# Shaping an antibody interface against HxsD

An antibody aimed at this site on HxsD, a His-Xaa-Ser system protein from Bradyrhizobium, faced a mixed chemical problem. The target's strands carried acidic side chains, which need polar partners once they are taken out of water, while the neighboring helix and loops offered nonpolar patches among charged groups.

Replacements in an antibody Fv were tried in succession, each on the best design so far, called the incumbent. Nothing was measured at the bench: all structures and effects on binding were computed predictions.

Target sequence: MSIGVSGRPAPESDCANQLIEIDTTLHPVSAVQRTCYAVAGMAVFEISREADCLSLRVTPREGQRLDDVLDRLKTSLIDFTLREEIEARTQGLRELIWQTAFAEVRGRGL

Starting Fv: VH: EVQLVESGGGLVQPGGSLRLSCAASGFSFSRYSMSWVRQAPGKGPEWVANIYHDGGETHYVDSVKGRFTISRDNAKNSLYLQMNSLRAEDTAVYYCARLAILFGLFNYWGQGTLVTVSS VL: DIQMTQSPSSLSASVGDRVTVTCRASEFKIYSLNWYQQKPGKAPKVLIYAILLLASGVPSRFSGSGSGTDFTLTISSLQPEDFATYYCQQSSSSPSTFGQGTKLEIK

Folding the sequences together gives this model.
């Protein structure tokens, strides 16, 4: 695609699949899992983990093109990676807001 | 820690050959696609070649097709670039890089090895 | 091939300034765009990938945005260690291509 294609050629048959390495230093395992679940209607995903690398076997379901599955996978993975980054960044702020609101209520009641 | 160490650069005349090596450590080398990326003095980087994690597929920028060969030895955690029929325009620092193929990202780079092609 | 044109070619700024570097693609529909930082004598280091995602360990003062043909890297409050050359890279169309760079100098 963008700088060359790694892995097996995109096949025309329903039995076709592709093995993709995913760098978990870029994408948390949970974001990859969420992505596979969100895209499960288009493909069967098999995940194997080895060190900081995930190997993801993508088998398109009947009537699905591998290229279309991969495009959806990329979009979903960006979304879930960003969501988890935002969730991590805002967790401390959410706790501080609750702590501040709770302390203010205590002060008024006391 | 991820380490990539290039070697084999040097001065060569036009039409000559060089073989670059990259020693990898700190990660499961056989699980990652790898790239060579070069940077001419004062210029931006230029992608040169990719190789899939098992060596099953290779891709080259058009300017080096037929002259350069990327290969890997997963038992030795090593990546190679055989460069033949070298031209002045091949003069650059050559970097070994780990490729995150899903987004075409060069996530880790070695220190580079200088190749100078000059008569 | 898609050409990536960065602007400005160089700029000087003071610590604490908000700095913006732009990158324009010669064709539209770029959705795989990455940003790298390179200090003199060193290899490039990834900052931003997929237009907007921060690489691990990159300070939150860095951000990426854009769509179509126009993309930006922003440093919200410039620090002394941000002196470097910045490159964009598209990976949506083979061959992947880089911009020519923007050199950022700290006053």
């Amino acid at each position: 695609m963008s700088i060359g294609v790694s892995g097996r050629p995109a096949p025309e048959s329903d039995c076709a699949n592709q093995l993709i390495e995913i760098d978990t230093t870029l994408h948390p395992v949970s974001a990859v899992q969420r992505t596979c679940y969100a895209v499960a209607g288009m493909a069967v995903f098999e995940i194997s983990r080895e060190a900081d690398c995930l190997s993801l076997r993508v088998t398109p379901r009947e009537g699905q093109r591998l290229d279309d599955v991969l495009d959806r996978l990329k979009t979903s993975l960006i979304d879930f990676t960003l969501r988890e980054e935002i969730e991590a960044r805002t967790q401390g702020l959410r706790e501080l807001i609750w702590q501040t609101a709770f302390a203010e209520v205590r002060g008024r009641g006391l | 820690e991820v380490q990539l160490v290039e070697s084999g650069g040097g001065l060569v005349q036009p039409g000559g050959s060089l073989r670059l090596s990259c020693a990898a450590s700190g990660f499961s080398f056989s699980r990652y696609s790898m790239s060579w990326v070069r940077q001419a003095p004062g210029k931006g980087p230029e992608w040169v070649a990719n190789i899939y994690h098992d060596g099953g597929e290779t891709h080259y920028v058009d300017s080096v097709k037929g002259r350069f060969t990327i290969s890997r030895d997963n038992a030795k955690n090593s990546l190679y670039l055989q460069m033949n029929s070298l031209r002045a325009e091949d003069t650059a620092v050559y970097y070994c890089a780990r490729l995150a193929i899903l987004f075409g990202l060069f996530n880790y780079w070695g220190q580079g090895t200088l190749v100078t092609v000059s008569s | 091939d898609i050409q990536m044109t960065q602007s400005p070619s160089s700029l000087s700024a003071s610590v604490g300034d908000r700095v913006t570097v732009t990158c324009r693609a010669s064709e539209f529909k770029i959705y795989s765009l990455n940003w790298y930082q390179q200090k003199p004598g060193k290899a490039p280091k990834v900052l931003i990938y997929a237009i907007l995602l921060l690489a691990s360990g990159v300070p939150s003062r860095f951000s990426g945005s854009g769509s179509g043909t126009d993309f930006t890297l922003t440093i919200s409050s410039l620090q002394p260690e941000d002196f470097a050359t910045y490159y964009c890279q598209q990976s949506s169309s083979s061959p992947s291509t880089f911009g020519q760079g923007t050199k950022l100098e700290i006053k």

Residues are numbered sequentially along each chain, not by an antibody convention.

## The heavy-chain loops and their neighbors

The first variant, heavy-chain L99S in CDR-H3, scored below the starting design. Leu99 had only grazed target Ile3, and the serine variant could not be placed with confidence. The leucine may have supported the loop's shape, since its slight target contact explained little.

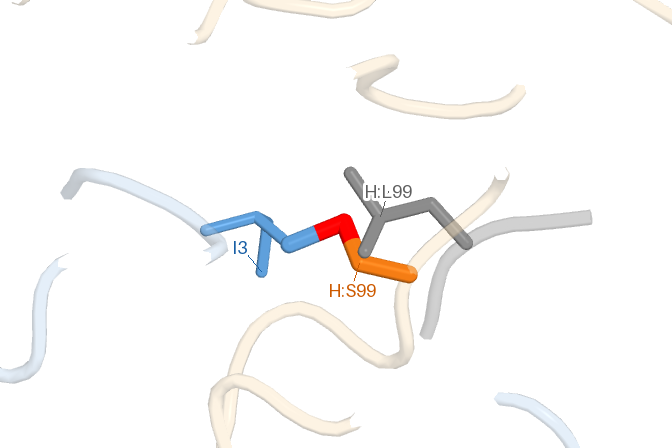
Heavy-chain L99S beside target Ile3, with the old side chain gray, the new one orange and target residues blue. Only one of the repeated predictions is pictured each time, with dashes for its possible hydrogen bonds; the description keeps to bonds found in a majority of the models.

Heavy-chain R31W in CDR-H1, combined with light-chain S94V in CDR-L3, decreased predicted affinity. Arg31 had lain against target Glu50 and Cys53, forming a salt bridge with the glutamate, while Ser94 had touched target Ser2. No reliable pose emerged. Loss of the charge pair was a plausible cause, although the replacements were not separated.

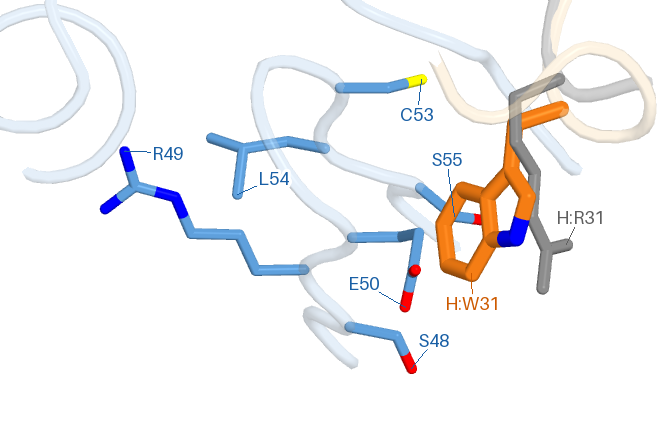
Heavy-chain R31W with target Ser48, Glu50, Cys53 and Ser55.

Heavy-chain Y32W in CDR-H1 and A100L in CDR-H3 together gave a better predicted binder, which became the incumbent. Trp32 kept the tyrosine's contacts with target Asp23 and Cys53 and reached Glu21, but gave up a hydrogen bond to the target Asp52 backbone. Leu100 brushed target Asp23 as well as Leu26, which the alanine had just reached.

Elsewhere, heavy-chain Phe103 gained contact with target Leu77 and light-chain Tyr49 hydrogen-bonded to target His27, while heavy-chain Tyr52 and Leu105 left target Gly7 and Leu26, respectively. The larger side chains probably filled the interface better, but neither could be credited alone.

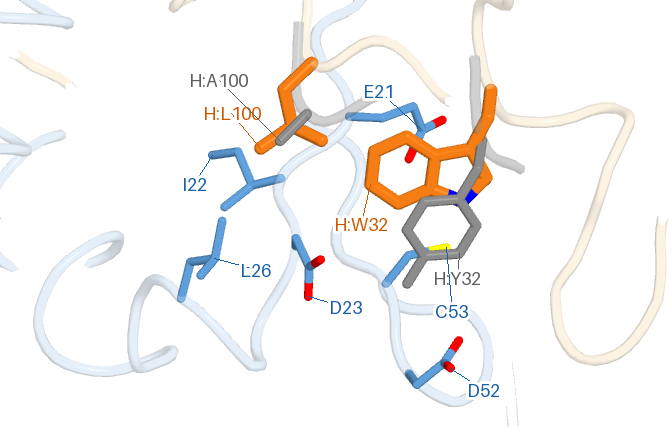
Heavy-chain Y32W and A100L with target Glu21, Asp23, Leu26, Asp52 and Cys53.

With heavy-chain L99I and the light-chain framework replacement Y49L, the modelled interface deteriorated. Tyr49 had covered target Leu26 and His27, and leucine could not reproduce its hydrogen bond to the histidine. A β-branched isoleucine might also have disturbed CDR-H3 near target Ile3. Without a dependable pose, both explanations remained conjecture.

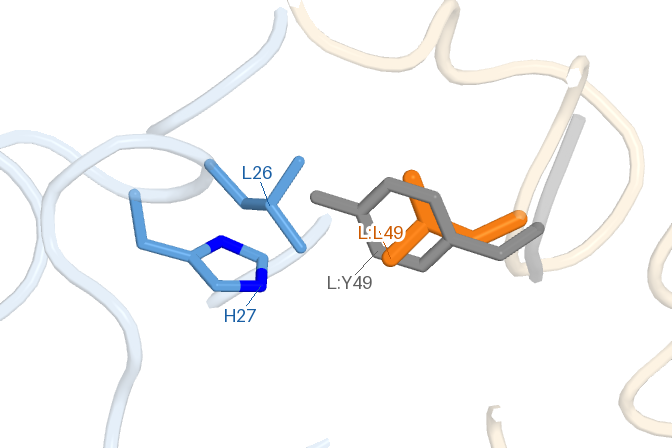
Light-chain Y49L beside target Leu26 and His27.

## CDR-L2 and the adjoining CDR-H3

Light-chain A50S in CDR-L2 left predicted affinity about unchanged and was not kept. Both side chains rested against target Ile78, and heavy-chain Leu102 picked up a contact with target Leu73. The added hydroxyl seemed to fit but found no hydrogen-bond partner on the target.

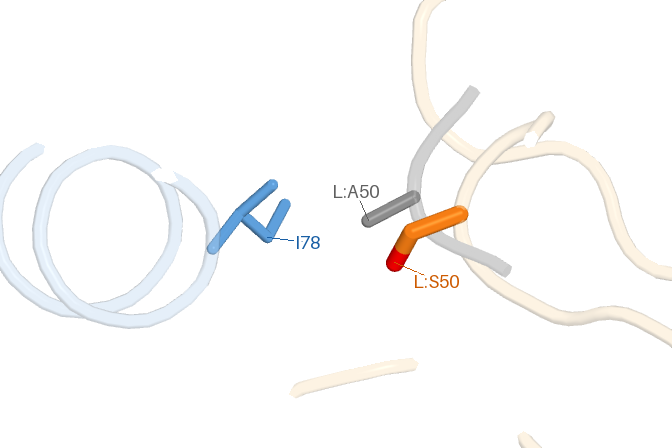
Light-chain A50S beside target Ile78.

Farther along that loop, light-chain S56T scored level with the incumbent, so serine stayed. Threonine preserved the contact with target Thr25 and added a hydrogen bond to its backbone. Such a bond can bring little when it merely replaces one to water.

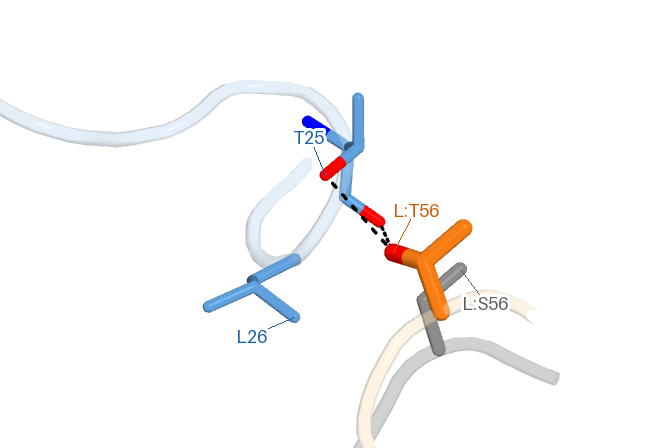
Light-chain S56T with target Thr25 and Leu26.

Heavy-chain N107H in CDR-H3 increased predicted affinity and was carried forward. Histidine retained the asparagine's hydrogen bond to target Asp23 while also pressing against Asp23 and Leu26. Heavy-chain Ser28 gained a hydrogen bond to target Glu50. The imidazole ring apparently suited a spot where a carboxylate adjoined a nonpolar side chain, since it offered both a donor and a flat surface.

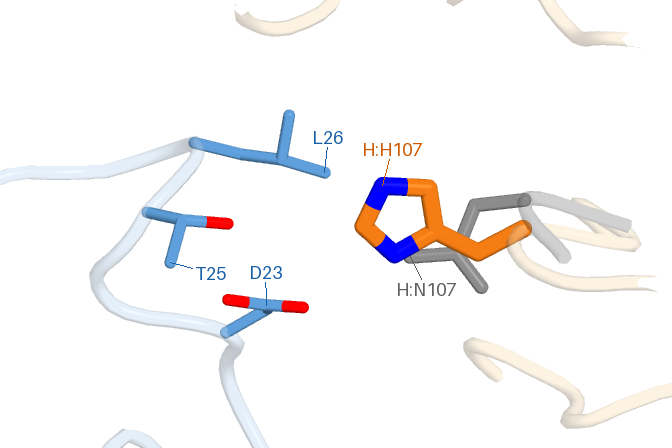
Heavy-chain N107H with target Asp23, Thr25 and Leu26.

Heavy-chain G104A, also in CDR-H3, made no appreciable difference to the prediction, and glycine was retained. Neither residue held a lasting contact with the target, suggesting that the extra methyl group was tolerated but idle.

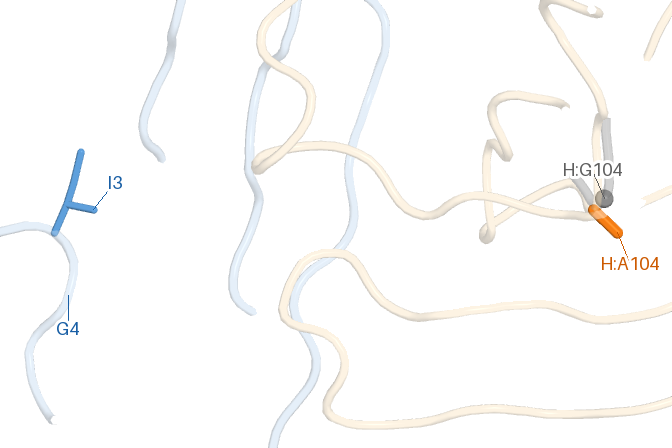
Heavy-chain G104A with target Ile3 and Gly4.

## Loops facing the helix and the strands

Light-chain I30K in CDR-L1 scored above the incumbent and replaced it. Isoleucine had made no consistent target contact, and lysine only skimmed target Thr75. The pose shifted, however, and heavy-chain Ser33 made side-chain and backbone hydrogen bonds to target Glu21, as it had in the starting design. The benefit may have been indirect, because the lysine's own contact hardly accounted for it.

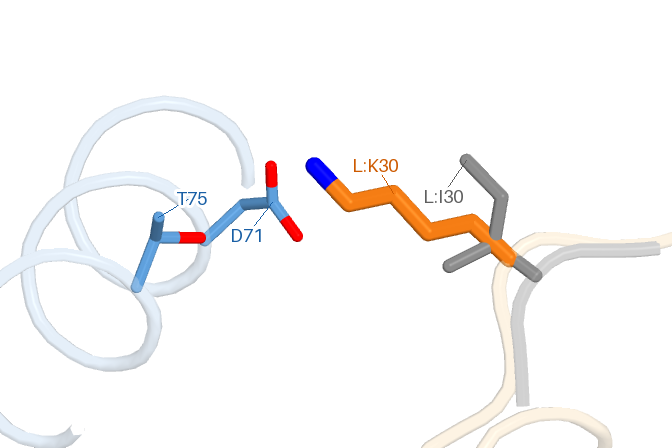
Light-chain I30K with target Asp71 and Thr75.

The light-chain CDR-L2 pair L52I and A55Y produced a poorer predicted binder. Position 52 stayed in marginal contact with target Ile78 and Leu82, while Tyr55 engaged target Leu26 more fully than alanine had. Meanwhile, heavy-chain Ser28, the Ser33 backbone and His107 lost their hydrogen bonds to target Glu50, Glu21 and Asp23, respectively. Closer local packing seemed to have come at the expense of polar contacts elsewhere.

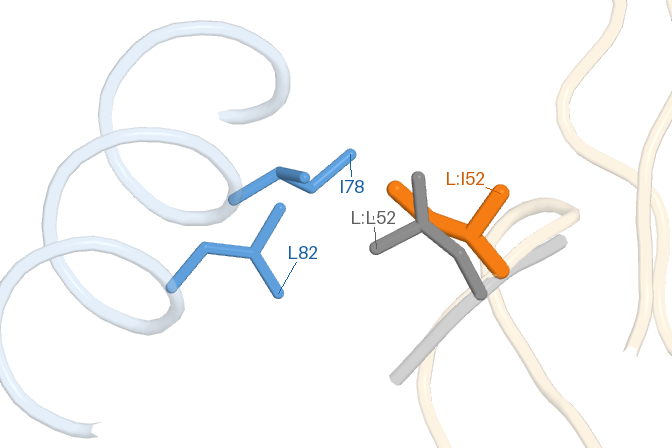
Light-chain L52I with target Ile78 and Leu82.

The modelled interface improved with heavy-chain H53S in CDR-H2, and the replacement was kept. Histidine had leaned on target Leu19, whereas serine hydrogen-bonded to target Glu21. Neighboring heavy-chain Asp54 took over the Leu19 contact and formed a salt bridge with target Arg57, although the heavy-chain Ser33 backbone lost its bond to Glu21. Removing the ring may have let the loop settle more favorably against the strands.

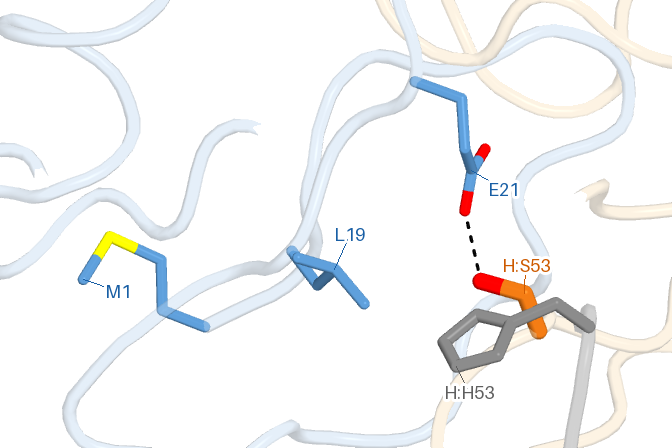
Heavy-chain H53S with target Met1, Leu19 and Glu21.

Heavy-chain S53R together with light-chain L53K in CDR-L2 scored about the same as the incumbent, and neither was adopted. Arg53 exchanged the serine's hydrogen bond for packing against target Leu19 and Glu21, a salt bridge to Glu50 and a hydrogen bond to Ser55. Lys53 kept the leucine's contacts with target Ile78 and Leu82, reached Thr81 and paired with Glu85.

Heavy-chain Ser28 switched from target Glu50 to Asp52, and heavy-chain Trp32 reached target Ile22. However, heavy-chain Arg31 lost its bond to target Ser48, and heavy-chain Asp54 left target Leu19. These losses, with the cost of desolvating new charges, may have cancelled the gains.

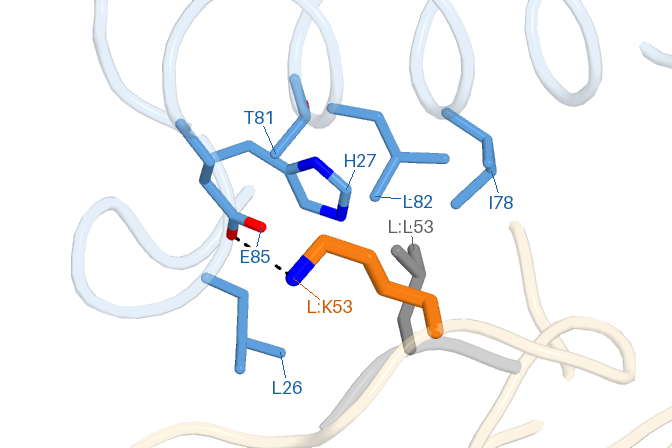
Light-chain L53K with target Ile78, Thr81, Leu82 and Glu85.

## The target's N-terminal segment and the interface rim

Predicted affinity held steady with heavy-chain G104N, so glycine again remained. By now Gly104 lay just within reach of target Val5 and Ser6. Asparagine contacted target Gly4 and Val5 and hydrogen-bonded to the Val5 backbone. If this terminal segment was flexible, the cost of ordering it could have offset those contacts.

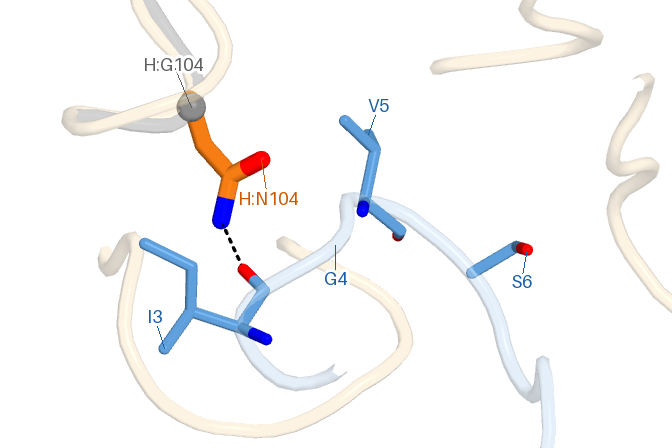
Heavy-chain G104N with target Ile3, Gly4, Val5 and Ser6.

Heavy-chain S30R in CDR-H1, combined with light-chain I51A in CDR-L2, was expected to enhance affinity, and both entered the incumbent. Arg30 formed a salt bridge with target Glu50, where serine had lacked a stable partner. Position 51 held no persistent target contact before or after, yet nearby CDR-L1 engaged the helix. Light-chain Lys29 paired with target Asp71, light-chain Tyr31 met target Ile78, and light-chain Ser32 hydrogen-bonded to target Lys74. The gain could have come from the arginine, from a light-chain adjustment or from both.

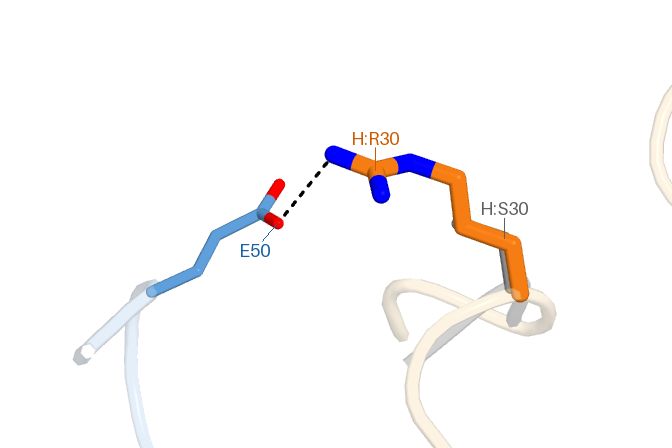
Heavy-chain S30R beside target Glu50.

Light-chain S94R in CDR-L3 gave neither a better nor a poorer predicted binder and was set aside. Serine had lightly touched target Gly4, Val5 and Ser6. Arginine found no regular partner, and heavy-chain Leu102 lost contact with target Leu73. These contacts apparently contributed little.

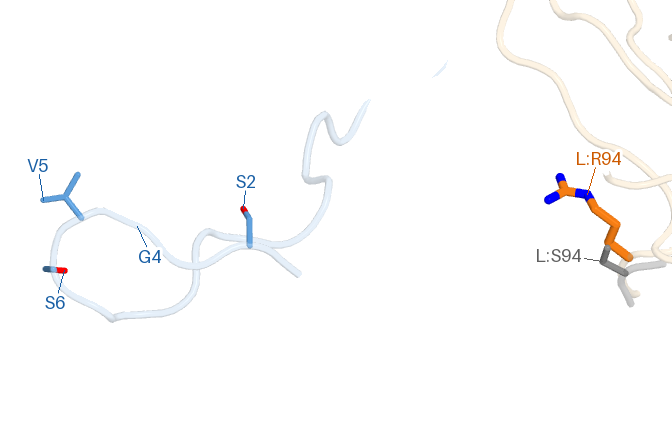
Light-chain S94R with target Ser2, Gly4, Val5 and Ser6.

The adjacent light-chain replacement S93T scored on a par with the incumbent and was not retained. Neither serine nor threonine engaged the target consistently, so the added methyl group presumably had nothing to cover.

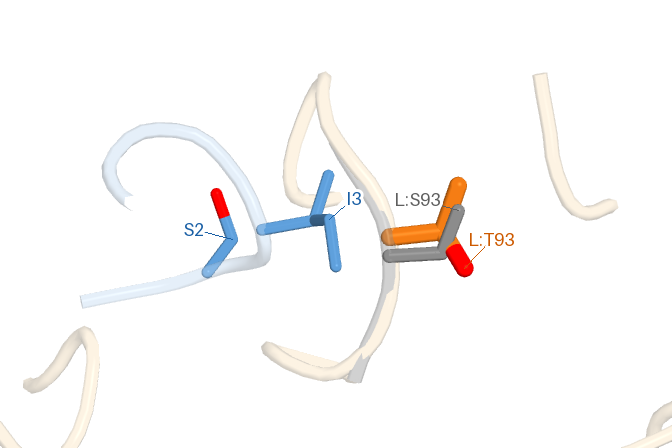
Light-chain S93T with target Ser2 and Ile3.

## The assembled interface

The best design carried heavy-chain S30R, Y32W, H53S, A100L and N107H with light-chain I30K and I51A. It scored far above the starting design, and its interface was predicted with confidence.

Final Fv: VH: EVQLVESGGGLVQPGGSLRLSCAASGFSFRRWSMSWVRQAPGKGPEWVANIYSDGGETHYVDSVKGRFTISRDNAKNSLYLQMNSLRAEDTAVYYCARLLILFGLFHYWGQGTLVTVSS VL: DIQMTQSPSSLSASVGDRVTVTCRASEFKKYSLNWYQQKPGKAPKVLIYAALLLASGVPSRFSGSGSGTDFTLTISSLQPEDFATYYCQQSSSSPSTFGQGTKLEIK

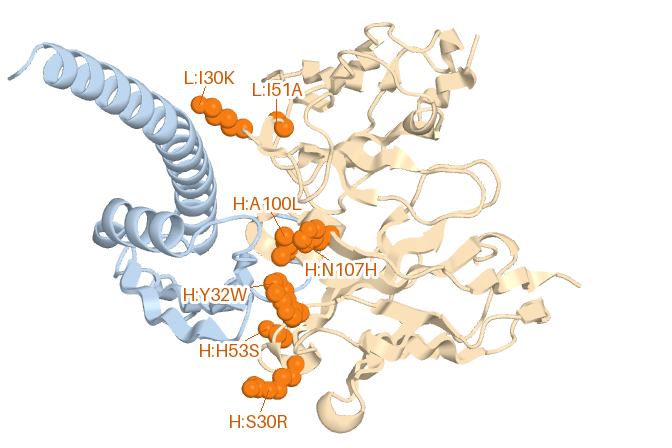
The whole final complex, with the target pale blue, the binder pale orange and side chains that differ from the start shown as orange spheres.

Along the target's acidic strands, the predictions favored positive charges and hydrogen-bond donors from the heavy chain: Arg30 and Arg31 facing target Glu50, Ser33 and Ser53 facing target Glu21, and Arg98 facing target Asp23. Heavy-chain Trp32 and His107 added ring surfaces around Asp23, while heavy-chain Asp54 complemented target Arg57.

Against the target's helix and its Leu26–His27 loop, the favored design used aromatic and aliphatic side chains, notably heavy-chain Leu102 and Phe103 and light-chain Tyr31, Tyr49 and Leu53. Light-chain Lys29 and Ser32 supplied partners for the helix's charged groups.

The predictions argued against serine in place of heavy-chain Leu99. More tentatively, because these changes came in pairs, they disfavored isoleucine there, removal of heavy-chain Arg31 or light-chain Tyr49, and bulk at light-chain position 55. Replacements at heavy-chain position 104 and light-chain positions 93 and 94 offered no predicted gain. Overall, the predictions favored added contact that left the polar network on the strands largely intact.